Substitutions in a three-contact-segment minibinder against a pyridoxamine 5'-phosphate oxidase N-terminal domain-containing protein

The surface covered by the binder was a mixed patch of helix, strand and loop. It offered a greasy area of leucine and phenylalanine side chains, bordered by threonines, a proline, an exposed glycine and one acidic residue. It belonged to a pyridoxamine 5'-phosphate oxidase N-terminal domain-containing protein from a Planctomycetota bacterium. The binder was a minibinder of 78 residues that met this patch with its second and third helices and the loop between them. Structures and binding effects alike were computed by a prediction model; none was measured in a laboratory.

Target sequence: MDRRSLTDAIAPLFLENQIMNQPNDVASEVLEFVSRCKTVILSTVSENGEPNASYAPFVQEAGAIYVLVSGLAKHTSNLLSTGQCHAMFIADEKDSVNVFARKRVSYTCEVQVVPRDAPLAPIVFGKMRDQFGPTIETLIGLSDFRLVELLPGQGVWVRGFAQAIPIHGLLS

Starting binder sequence: QDEDDEEAIERALGLSPKSFELLFGIVDQFDDKKDRIKFAKRIYRNLLEKSTNPRIRRAVERLFRKYAKKFGLEEVFR

Modelled complex:
């Protein structure tokens, strides 16, 4: 057995040990952390491979992230054309004891447009009104704003101190 | 007179002066001035379409011009 085989065996054991990081404990940490965030950072790419960094206010519903984004914004065309993005929730610099190891959650996300007449849309808009106030009504009224679902899949929770925990979903 | 327009708009459309500041601040999401102008034009059209009352529409135009000037977006009216 070579060194790569031992490393491979050790690494999965530490990361996939469900007893060391019980799903409920990790899920509670992730949910509590994300609950303190009002915006999500988005990493998107164009059809031609041009990267983009942006952010959007968001709400959670049924395990997914929802953003209301303008058709004029680069991230919107990227989201719709590629059907994917990477989403990150990261602690503010002023709240980070060690700026080299900021607490964060990130996910690869599948992207889907939510039609405004879908049953889910009024539920999500209701949450947005509760969190962001009545100004959201003006944005909802602009026809180029799209309601977009980011369905989190594979991700990582970095709780700090060299602890990076693989996760899958875990949002409410 | 500005305060009269603000009160009329808030009563008729539910939009406060803070709402206007938040809406215009969204232009910071757009790097290109052309996109900033497009966004502002869409807001303006949307606000005008919310009322057929000439007094309310005129108040919207006056208040919107004030904020557009503040944010360097006067081209909305071209």
């Amino acid at each position: 057995m070579d060194r790569r085989s031992l490393t491979d065996a050790i690494a999965p054991l530490f990361l996939e040990n469900q007893i060391m990081n019980q799903p409920n404990d990790v899920a509670s940490e992730v949910l509590e952390f994300v609950s303190r965030c009002k915006t999500v950072i988005l990493s998107t790419v164009s059809e031609n491979g041009e990267p983009n960094a942006s952010y959007a206010p968001f709400v959670q519903e049924a395990g997914a992230i929802y953003v209301l984004v303008s058709g004029l914004a680069k991230h919107t065309s990227n989201l719709l054309s590629t059907g994917q993005c990477h989403a990150m929730f990261i602690a503010d610099e002023k709240d980070s004891v060690n700026v080299f190891a900021r607490k964060r959650v990130s996910y690869t996300c599948e992207v889907q447009v939510v039609p405004r007449d879908a049953p889910l849309a009024p539920i999500v808009f209701g949450k947005m009104r509760d969190q962001f106030g009545p100004t959201i009504e003006t944005l909802i009224g602009l026809s180029d704003f799209r309601l977009v679902e980011l369905l989190p899949g594979q991700g990582v929770w970095v709780r700090g101190f060299a602890q990076a925990i693989p996760i899958h979903g875990l949002l409410s | 007179q500005d305060e009269d327009d603000e009160e009329a708009i808030e009563r008729a459309l539910g939009l406060s002066p803070k709402s206007f500041e938040l809406l215009f601040g969204i232009v910071d999401q757009f790097d290109d001035k052309k996109d900033r102008i497009k966004f502002a034009k869409r807001i303006y059209r949307n606000l005008l379409e919310k009322s057929t009352n000439p007094r309310i529409r005129r108040a919207v135009e006056r208040l919107f011009r004030k904020y557009a000037k503040k944010f360097g977006l006067e081209e909305v009216f071209r």

In the starting design, binder residues Leu22, Leu23 and Ile26 of helix 2 faced target residues Thr135, Thr138 and Leu139. Phe30, in the loop, covered target Ser70, Leu72 and Ala73. From helix 3, Lys38 lay along target Leu72, Phe39 met target Phe145, Arg42 paired with target Asp144, and Asn46 reached target Gly141 and Leu142. Each variant below was built on the working design, meaning the best design up to that point, and was compared with it.

The first variant carried N46H. Asn46, on binder helix 3, made a hydrogen bond to the backbone of target Gly141 and rested against target Leu142. The sequence containing N46H was predicted to bind the target with roughly unchanged tightness, and the working design stayed as it was. In the model, His46 lay against both Gly141 and Leu142, but the hydrogen bond was gone. The broader contact of the larger ring probably made up for the lost polar one.

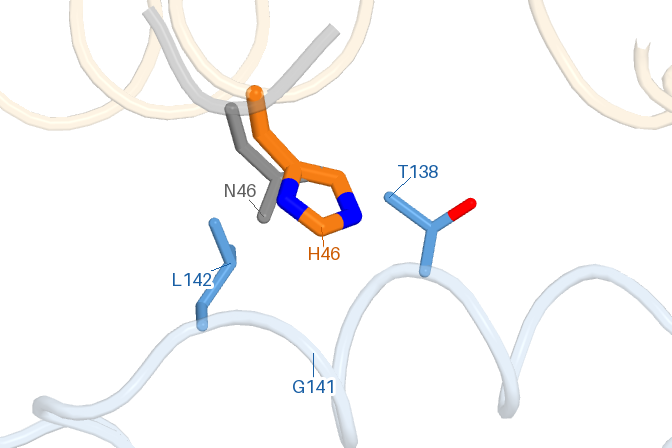
Close-up of N46H, with the old side chain in gray, the new one in orange and target residues Thr138, Gly141 and Leu142 in blue. Dashes in these pictures mark polar contacts in a single prediction; the text goes by what most predictions agree on, which may be fewer bonds.

The next variant combined I26V and F39Y. Ile26, on helix 2, sat against target Leu139, and Phe39, on helix 3, sat against target Phe145. Introduced into this binder, the pair was predicted to be a setback for binding, and neither substitution was kept. The model placed the altered residues too uncertainly for new contacts to be read. Valine is smaller than isoleucine and tyrosine adds a hydroxyl to a greasy contact, so either could have cost something; this variant could not separate them.

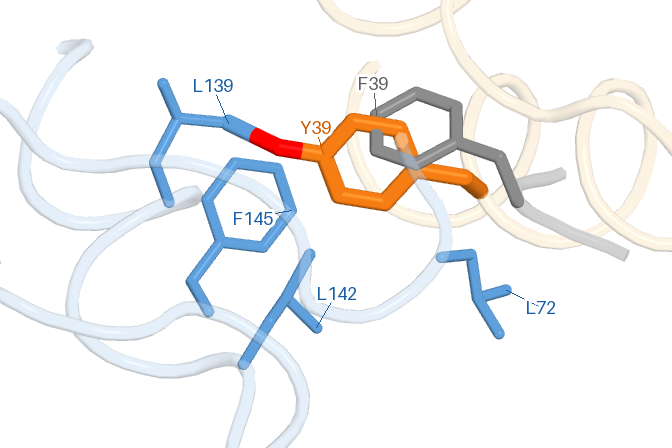
Close-up of F39Y, with target residues Leu72, Leu139, Leu142 and Phe145.

F30G and K38R were then introduced together. Phe30, in the loop between the helices, covered target Ser70, Leu72 and Ala73, while Lys38, on helix 3, lay along target Leu72. Bearing the F30G and K38R substitutions, the binder was predicted to bind the target less strongly, and the working design was retained. No reliable new contacts could be assigned. Glycine has no side chain with which to replace the phenylalanine ring, which probably accounts for part of the loss, although the share due to K38R remained unknown.

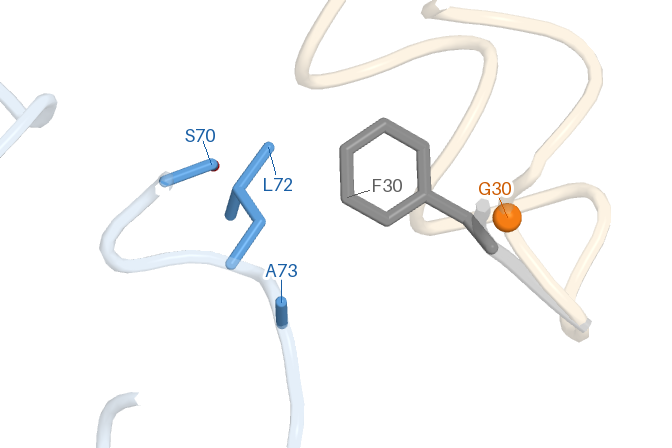
Close-up of F30G, the variant laid onto the earlier design's pose, with target residues Ser70, Leu72 and Ala73.

F39Y was next tested by itself. As before, Phe39 of the working design lay against target Phe145. Variant F39Y was annotated as affinity-lowering in the computed comparison, and Phe39 was kept. The position of Tyr39 was not predicted with enough certainty to describe its contacts. Because the two side chains differ only by a hydroxyl, the likely cost was that of placing a polar group in a largely hydrophobic setting. The result also showed that F39Y alone was enough to weaken predicted binding, without clearing I26V of a part in the earlier loss.

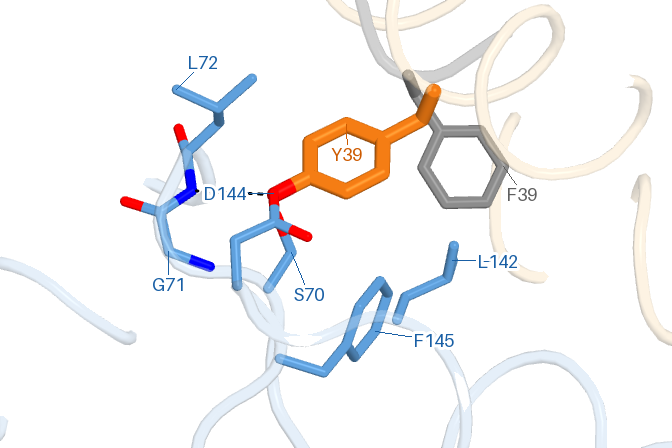
Close-up of F39Y, with target residues Ser70, Gly71, Leu72, Leu142, Asp144 and Phe145.

The following variant joined I26T to R42Y. Ile26 touched target Leu139; Arg42, on helix 3, lay against target Leu72 and Asp144 and formed a salt bridge with Asp144. The sequence containing I26T and R42Y was predicted to bind the target more loosely, so both original residues stayed. The new contacts could not be read with confidence. Tyrosine carries no positive charge to pair with Asp144, and threonine is more polar than isoleucine, so both changes may have contributed.

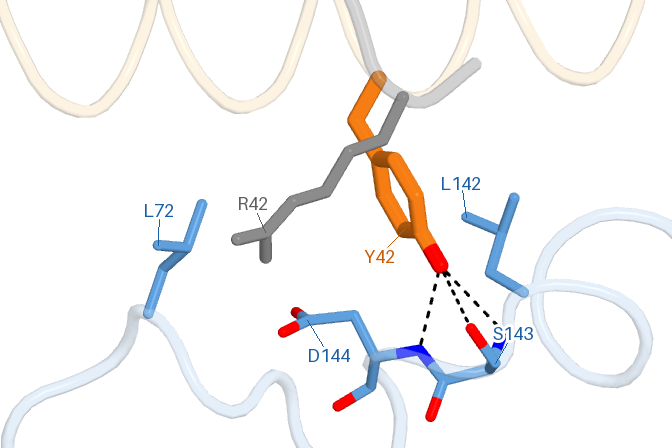
Close-up of R42Y, with target residues Leu72, Leu142, Ser143 and Asp144.

L23M and F30L came next. Leu23, on helix 2, nestled among target Thr135, Thr138 and Leu139, and Phe30 covered target Ser70, Leu72 and Ala73. Introduced into this binder, L23M with F30L was predicted to be a setback for binding, and neither was carried forward. The model gave no dependable view of the new side chains. Both replacements are hydrophobic, so greasiness alone was apparently not sufficient; the loss of the aromatic ring at position 30 is one plausible cause, but the two effects were not separated.

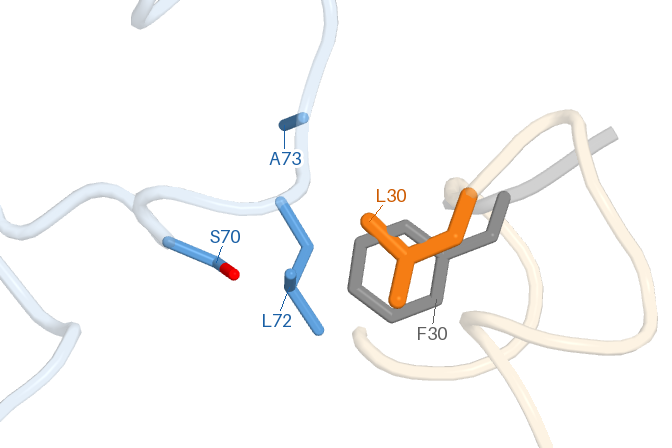
Close-up of F30L, with target residues Ser70, Leu72 and Ala73.

F30W was paired with K50E. Phe30 held the same contacts with target Ser70, Leu72 and Ala73, whereas Lys50, on helix 3, had no lasting contact with the target. Bearing the F30W and K50E substitutions, the binder was predicted to bind the target less strongly, and the working design was unchanged. The new arrangement was again too uncertain to describe. Tryptophan keeps the aromatic character but is bulkier, so a poorer fit at position 30 is the likelier reason, with some effect of the charge reversal at position 50 not excluded.

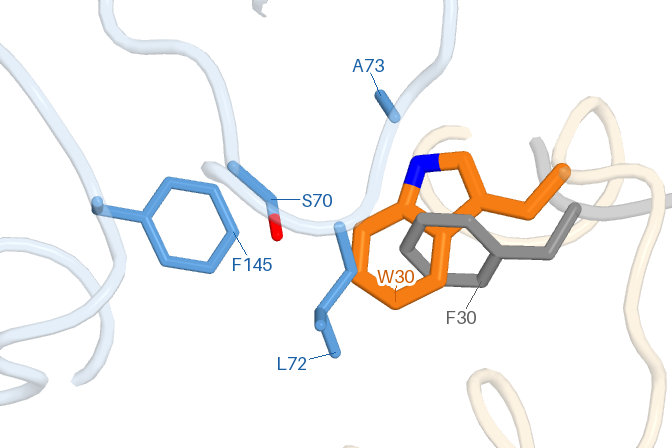
Close-up of F30W, with target residues Ser70, Leu72, Ala73 and Phe145.

S19N was then combined with N46H. Ser19, near the start of the helix 2 contact face, only grazed target Thr135; Asn46 made its hydrogen bond to the backbone of target Gly141 and touched Leu142. Variant S19N with N46H was annotated as affinity-enhancing by prediction, and both substitutions entered the working design. Asn19 now rested on target Pro134, as did binder Leu15, while His46 again lay against Gly141 and Leu142. Leu22 lost its firm contact with Thr135. Since N46H alone had made little difference, the gain probably came mainly from S19N, whose longer side chain could reach the proline.

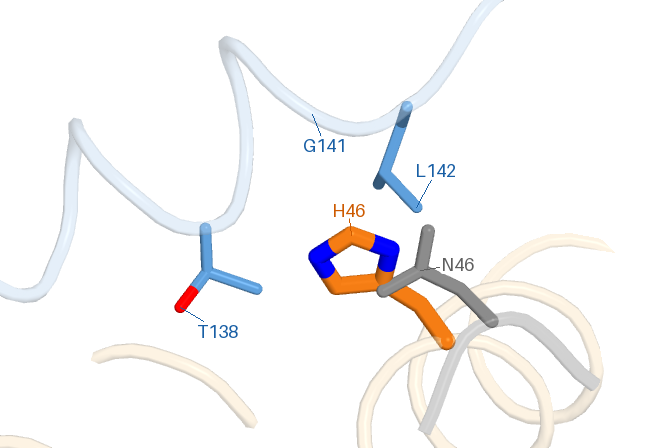
Close-up of N46H, with target residues Thr138, Gly141 and Leu142.

On this updated design, I26V was tried with Q29E. Ile26 sat against target Leu139, and Gln29, also on helix 2, lightly brushed target Ser70 and Ala73. The sequence containing I26V and Q29E was predicted to bind the target more loosely, and neither substitution was kept. Both new residues lacked a lasting contact with the target, although Leu22 regained its contact with Thr135. The shorter valine probably failed to fill the space beside Leu139, but Q29E could have shared in the loss.

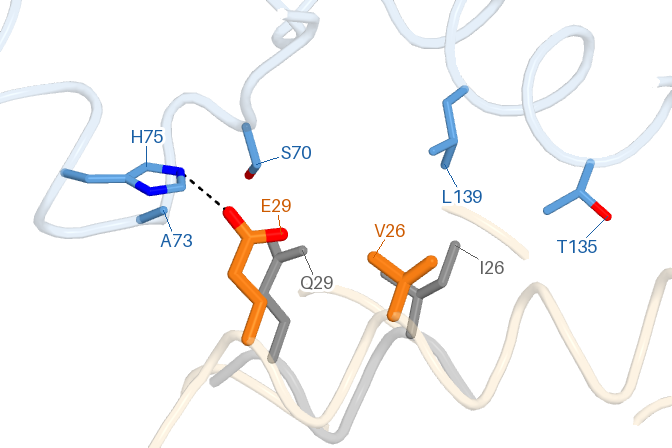
Close-up of Q29E and I26V, with target residues Ser70, Ala73, His75, Thr135 and Leu139.

F39R changed a single residue. Phe39 in the working design lay against target Leu139 and Phe145. Introduced into this binder, F39R was predicted to be a large setback for binding, and Phe39 was retained. No trustworthy contacts could be given for Arg39. The likely reason is that a charged side chain took the place of an aromatic one beside two hydrophobic target residues.

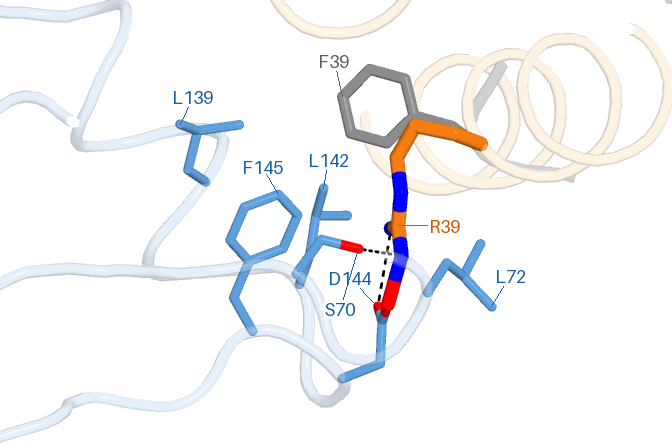
Close-up of F39R, with target residues Ser70, Leu72, Leu139, Leu142, Asp144 and Phe145.

L22Q and Q29E were introduced together. Leu22 had only a slight contact with target Thr135, and Gln29 had equally slight ones with target Ser70 and Ala73. Bearing the L22Q and Q29E substitutions, the binder was predicted to bind the target much more strongly, and both were carried forward. Gln22 formed a hydrogen bond with Thr135 and lay against it, while Glu29 came only loosely near target Tyr55 and His75. Asn19 also gained a hydrogen bond to Thr135, and Leu23 a contact with Leu139. A polar side chain probably suited the threonine better than leucine did, but the shares of the two substitutions were not resolved.

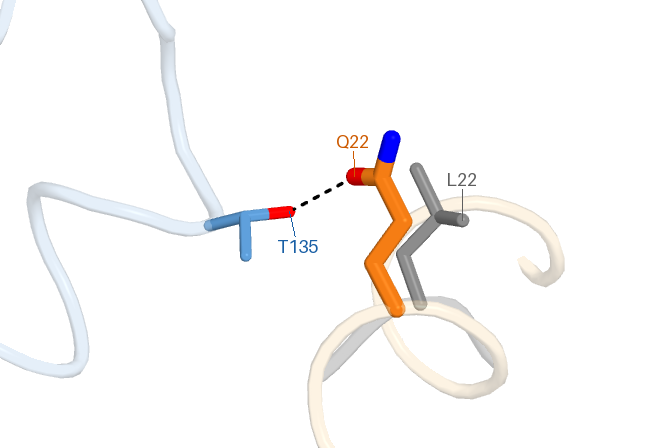
Close-up of L22Q, with target residue Thr135.

F39K was next paired with R42N. Phe39 lay against target Leu139 and Phe145, and Arg42 touched target Asp144 and held a salt bridge with it. Variant F39K with R42N was annotated as strongly affinity-lowering by prediction, and the working design was kept. Lys39 formed its own salt bridge with Asp144 and still touched Phe145, but Asn42 only skimmed Leu142 and Asp144. Glu29 gained a hydrogen bond to Tyr55, and Lys38 lost its contact with Leu72. Moving the positive charge to position 39 apparently did not repay the loss of the aromatic ring there and of the arginine at 42.

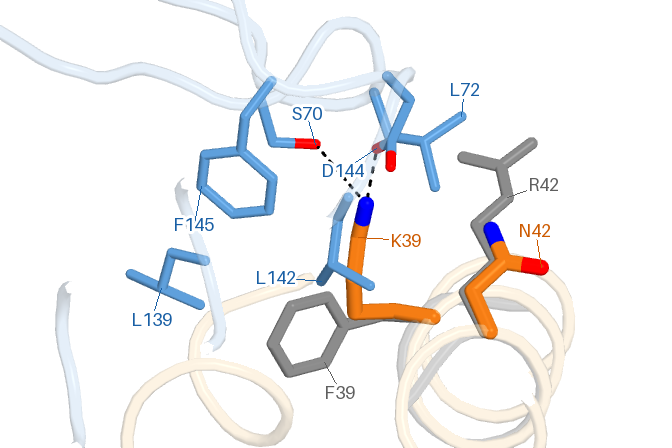
Close-up of F39K and R42N, with target residues Ser70, Leu72, Leu139, Leu142, Asp144 and Phe145.

I43V was tested alone. Ile43, on helix 3, made only a slight contact with target Leu142. The sequence containing I43V was predicted to bind the target more tightly, and Val43 joined the working design. It touched target Thr138 and Leu142, still lightly, and neighboring Phe39 gained a contact with Leu142. The smaller side chain may have let the phenylalanine settle closer, though such modest changes in contact explain the gain only in part.

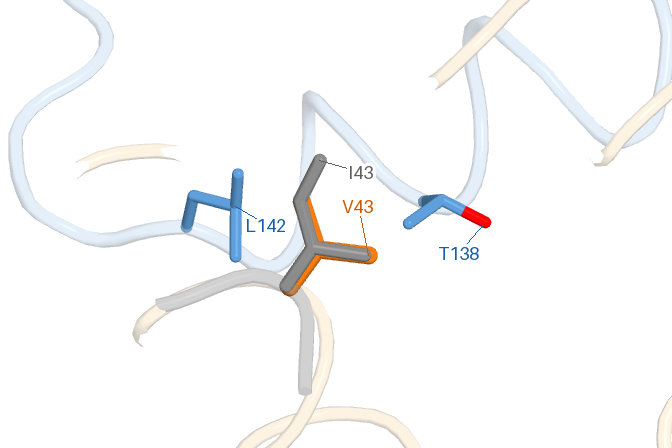
Close-up of I43V, with target residues Thr138 and Leu142.

N19D was combined with D35S. Asn19 lay on target Pro134 and hydrogen-bonded to target Thr135; Asp35, on helix 3, made a slight contact with target Leu72. Introduced into this binder, N19D with D35S was predicted to be a setback for binding, and neither was adopted. Asp19 kept its place on Pro134 but lost the hydrogen bond to Thr135, Ser35 touched Leu72 as weakly as before, and Leu23 lost its contact with Leu139. The missing hydrogen bond at position 19 is the more visible cause, although D35S was not tested separately.

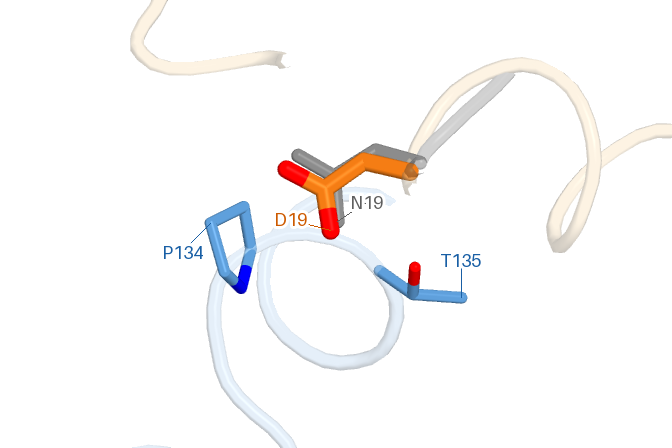
Close-up of N19D, with target residues Pro134 and Thr135.

K66R and Y67L altered helix 4. Neither Lys66 nor Tyr67 had a lasting contact with the target. Bearing the K66R and Y67L substitutions, the binder was predicted to bind the target with nearly unchanged strength, and the working design stayed as it was. The new residues also remained clear of the target, and the only contact gained was one between Asp35 and target Leu72. Distance from the interface probably explains the small effect.

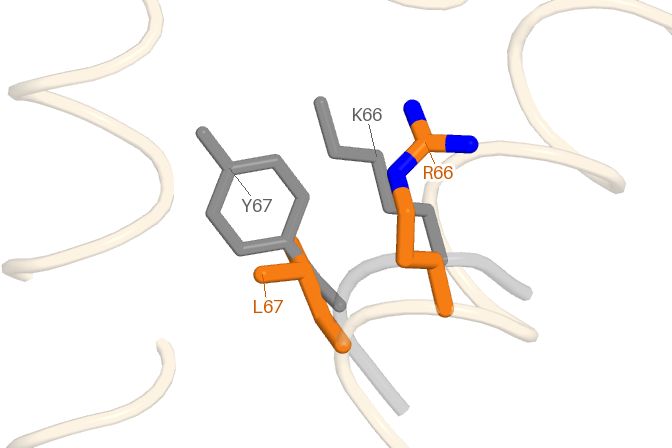
Close-up of K66R and Y67L, with no target residue close enough to be drawn.

F30V was joined to R42H. Phe30 covered target Ser70, Leu72 and Ala73, and Arg42 held its salt bridge with target Asp144. Variant F30V with R42H was annotated as strongly affinity-lowering by prediction, and both original residues were kept. Val30 only grazed Leu72, and His42 made a hydrogen bond to Asp144 in place of the salt bridge. Asp35 gained a contact with Leu72, while Lys38 lost its own there and Phe39 lost Leu139. The small valine probably left much of the loop's contact surface unfilled, with the weaker pairing at position 42 a possible further cost.

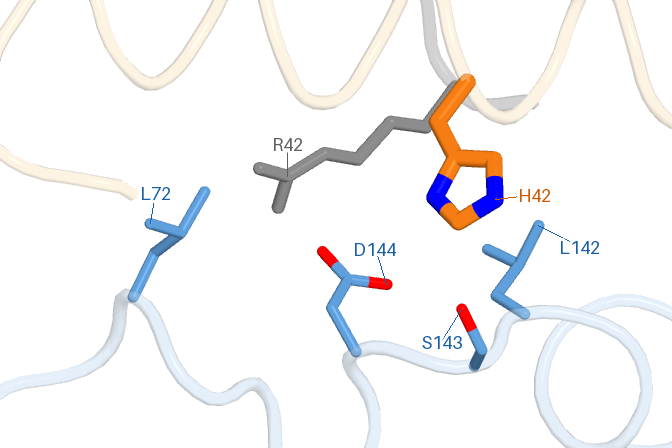
Close-up of R42H, with target residues Leu72, Leu142, Ser143 and Asp144.

N19S was tried with R42F. Asn19 lay on target Pro134 and hydrogen-bonded to Thr135, and Arg42 paired with target Asp144. The sequence containing N19S and R42F was predicted to bind the target much more loosely, and the working design was retained. Ser19 merely skimmed Pro134 and Thr135; Phe42 still lay against Asp144 but without a salt bridge, and Leu23 lost its contact with Leu139. An uncharged ring cannot pair with an acidic residue as arginine does, which probably mattered, alongside the shorter reach of serine.

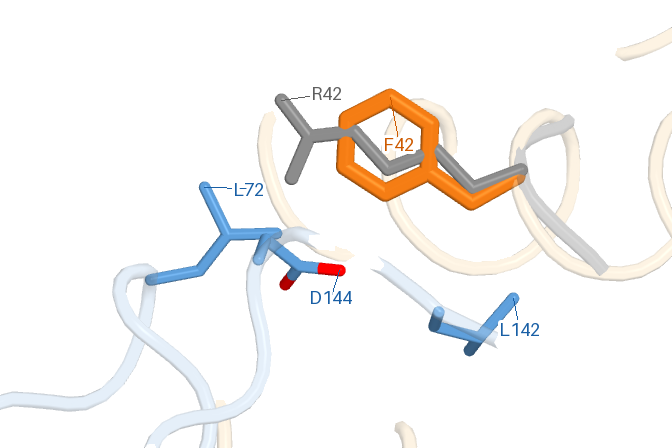
Close-up of R42F, with target residues Leu72, Leu142 and Asp144.

L23D was combined with V43I. Leu23 sat among target Thr135, Thr138 and Leu139, and Val43 lightly touched target Thr138 and Leu142. Introduced into this binder, L23D with V43I was predicted to be a large setback for binding, and neither was kept. The model offered no reliable contacts for the new residues. A negative charge placed where leucine had met Leu139 is the likeliest cause, while V43I, which restored the earlier isoleucine, may have added to the loss.

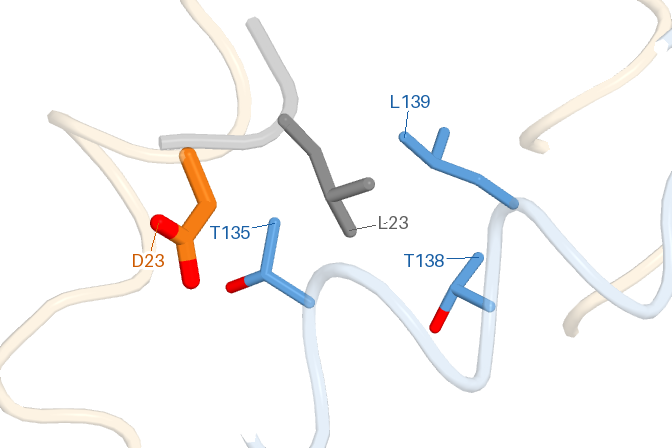
Close-up of L23D, the variant laid onto the earlier design's pose, with target residues Thr135, Thr138 and Leu139.

The best design overall was therefore the one that carried S19N, L22Q, Q29E, I43V and N46H. It was predicted to bind far more tightly than the starting binder, with a confidently modeled interface.

Final binder sequence: QDEDDEEAIERALGLSPKNFEQLFGIVDEFDDKKDRIKFAKRVYRHLLEKSTNPRIRRAVERLFRKYAKKFGLEEVFR

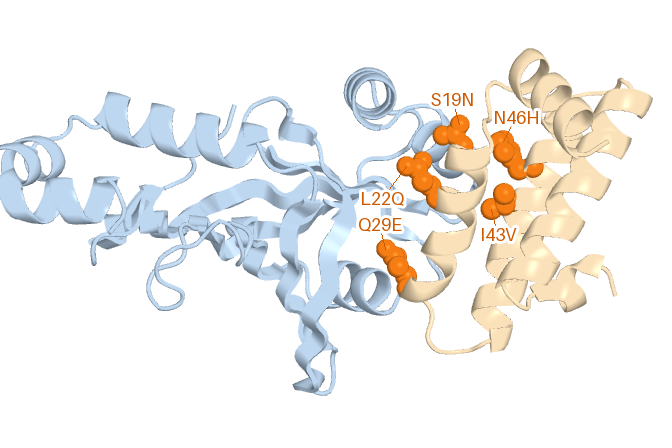
The whole final complex, with the target in pale blue, the binder in pale orange and the side chains that differ from the start shown as orange spheres.

Taken together, the predictions favored a binder that matched each part of this surface in kind. Beside target Leu139, Leu142 and Phe145, they favored phenylalanine at position 39: tyrosine alone weakened predicted binding, and arginine alone weakened it greatly. Phenylalanine was also favored at position 30, over target Ser70, Leu72 and Ala73, where glycine, leucine, tryptophan and valine all appeared in weaker variants, though always with a second substitution. Leucine at 23 and isoleucine at 26 carried the hydrophobic contact with Leu139, and no replacement tried there accompanied a gain; those tests, too, were made in pairs.

Near target Pro134 and Thr135, the predictions favored polar side chains able to reach and hydrogen-bond: asparagine at 19 and, with less certainty because it arrived with Q29E, glutamine at 22. Opposite target Asp144, arginine at 42 was preferred, since tyrosine, asparagine, histidine and phenylalanine all came with losses, again in paired variants. Position 46 accepted asparagine or histidine about equally against Gly141 and Leu142, and valine at 43 was favored over isoleucine. The features to avoid were charge or added polarity at the hydrophobic positions, loss of the ring at 30, and loss of the positive charge at 42. Changes on helix 4, away from the target, promised little either way.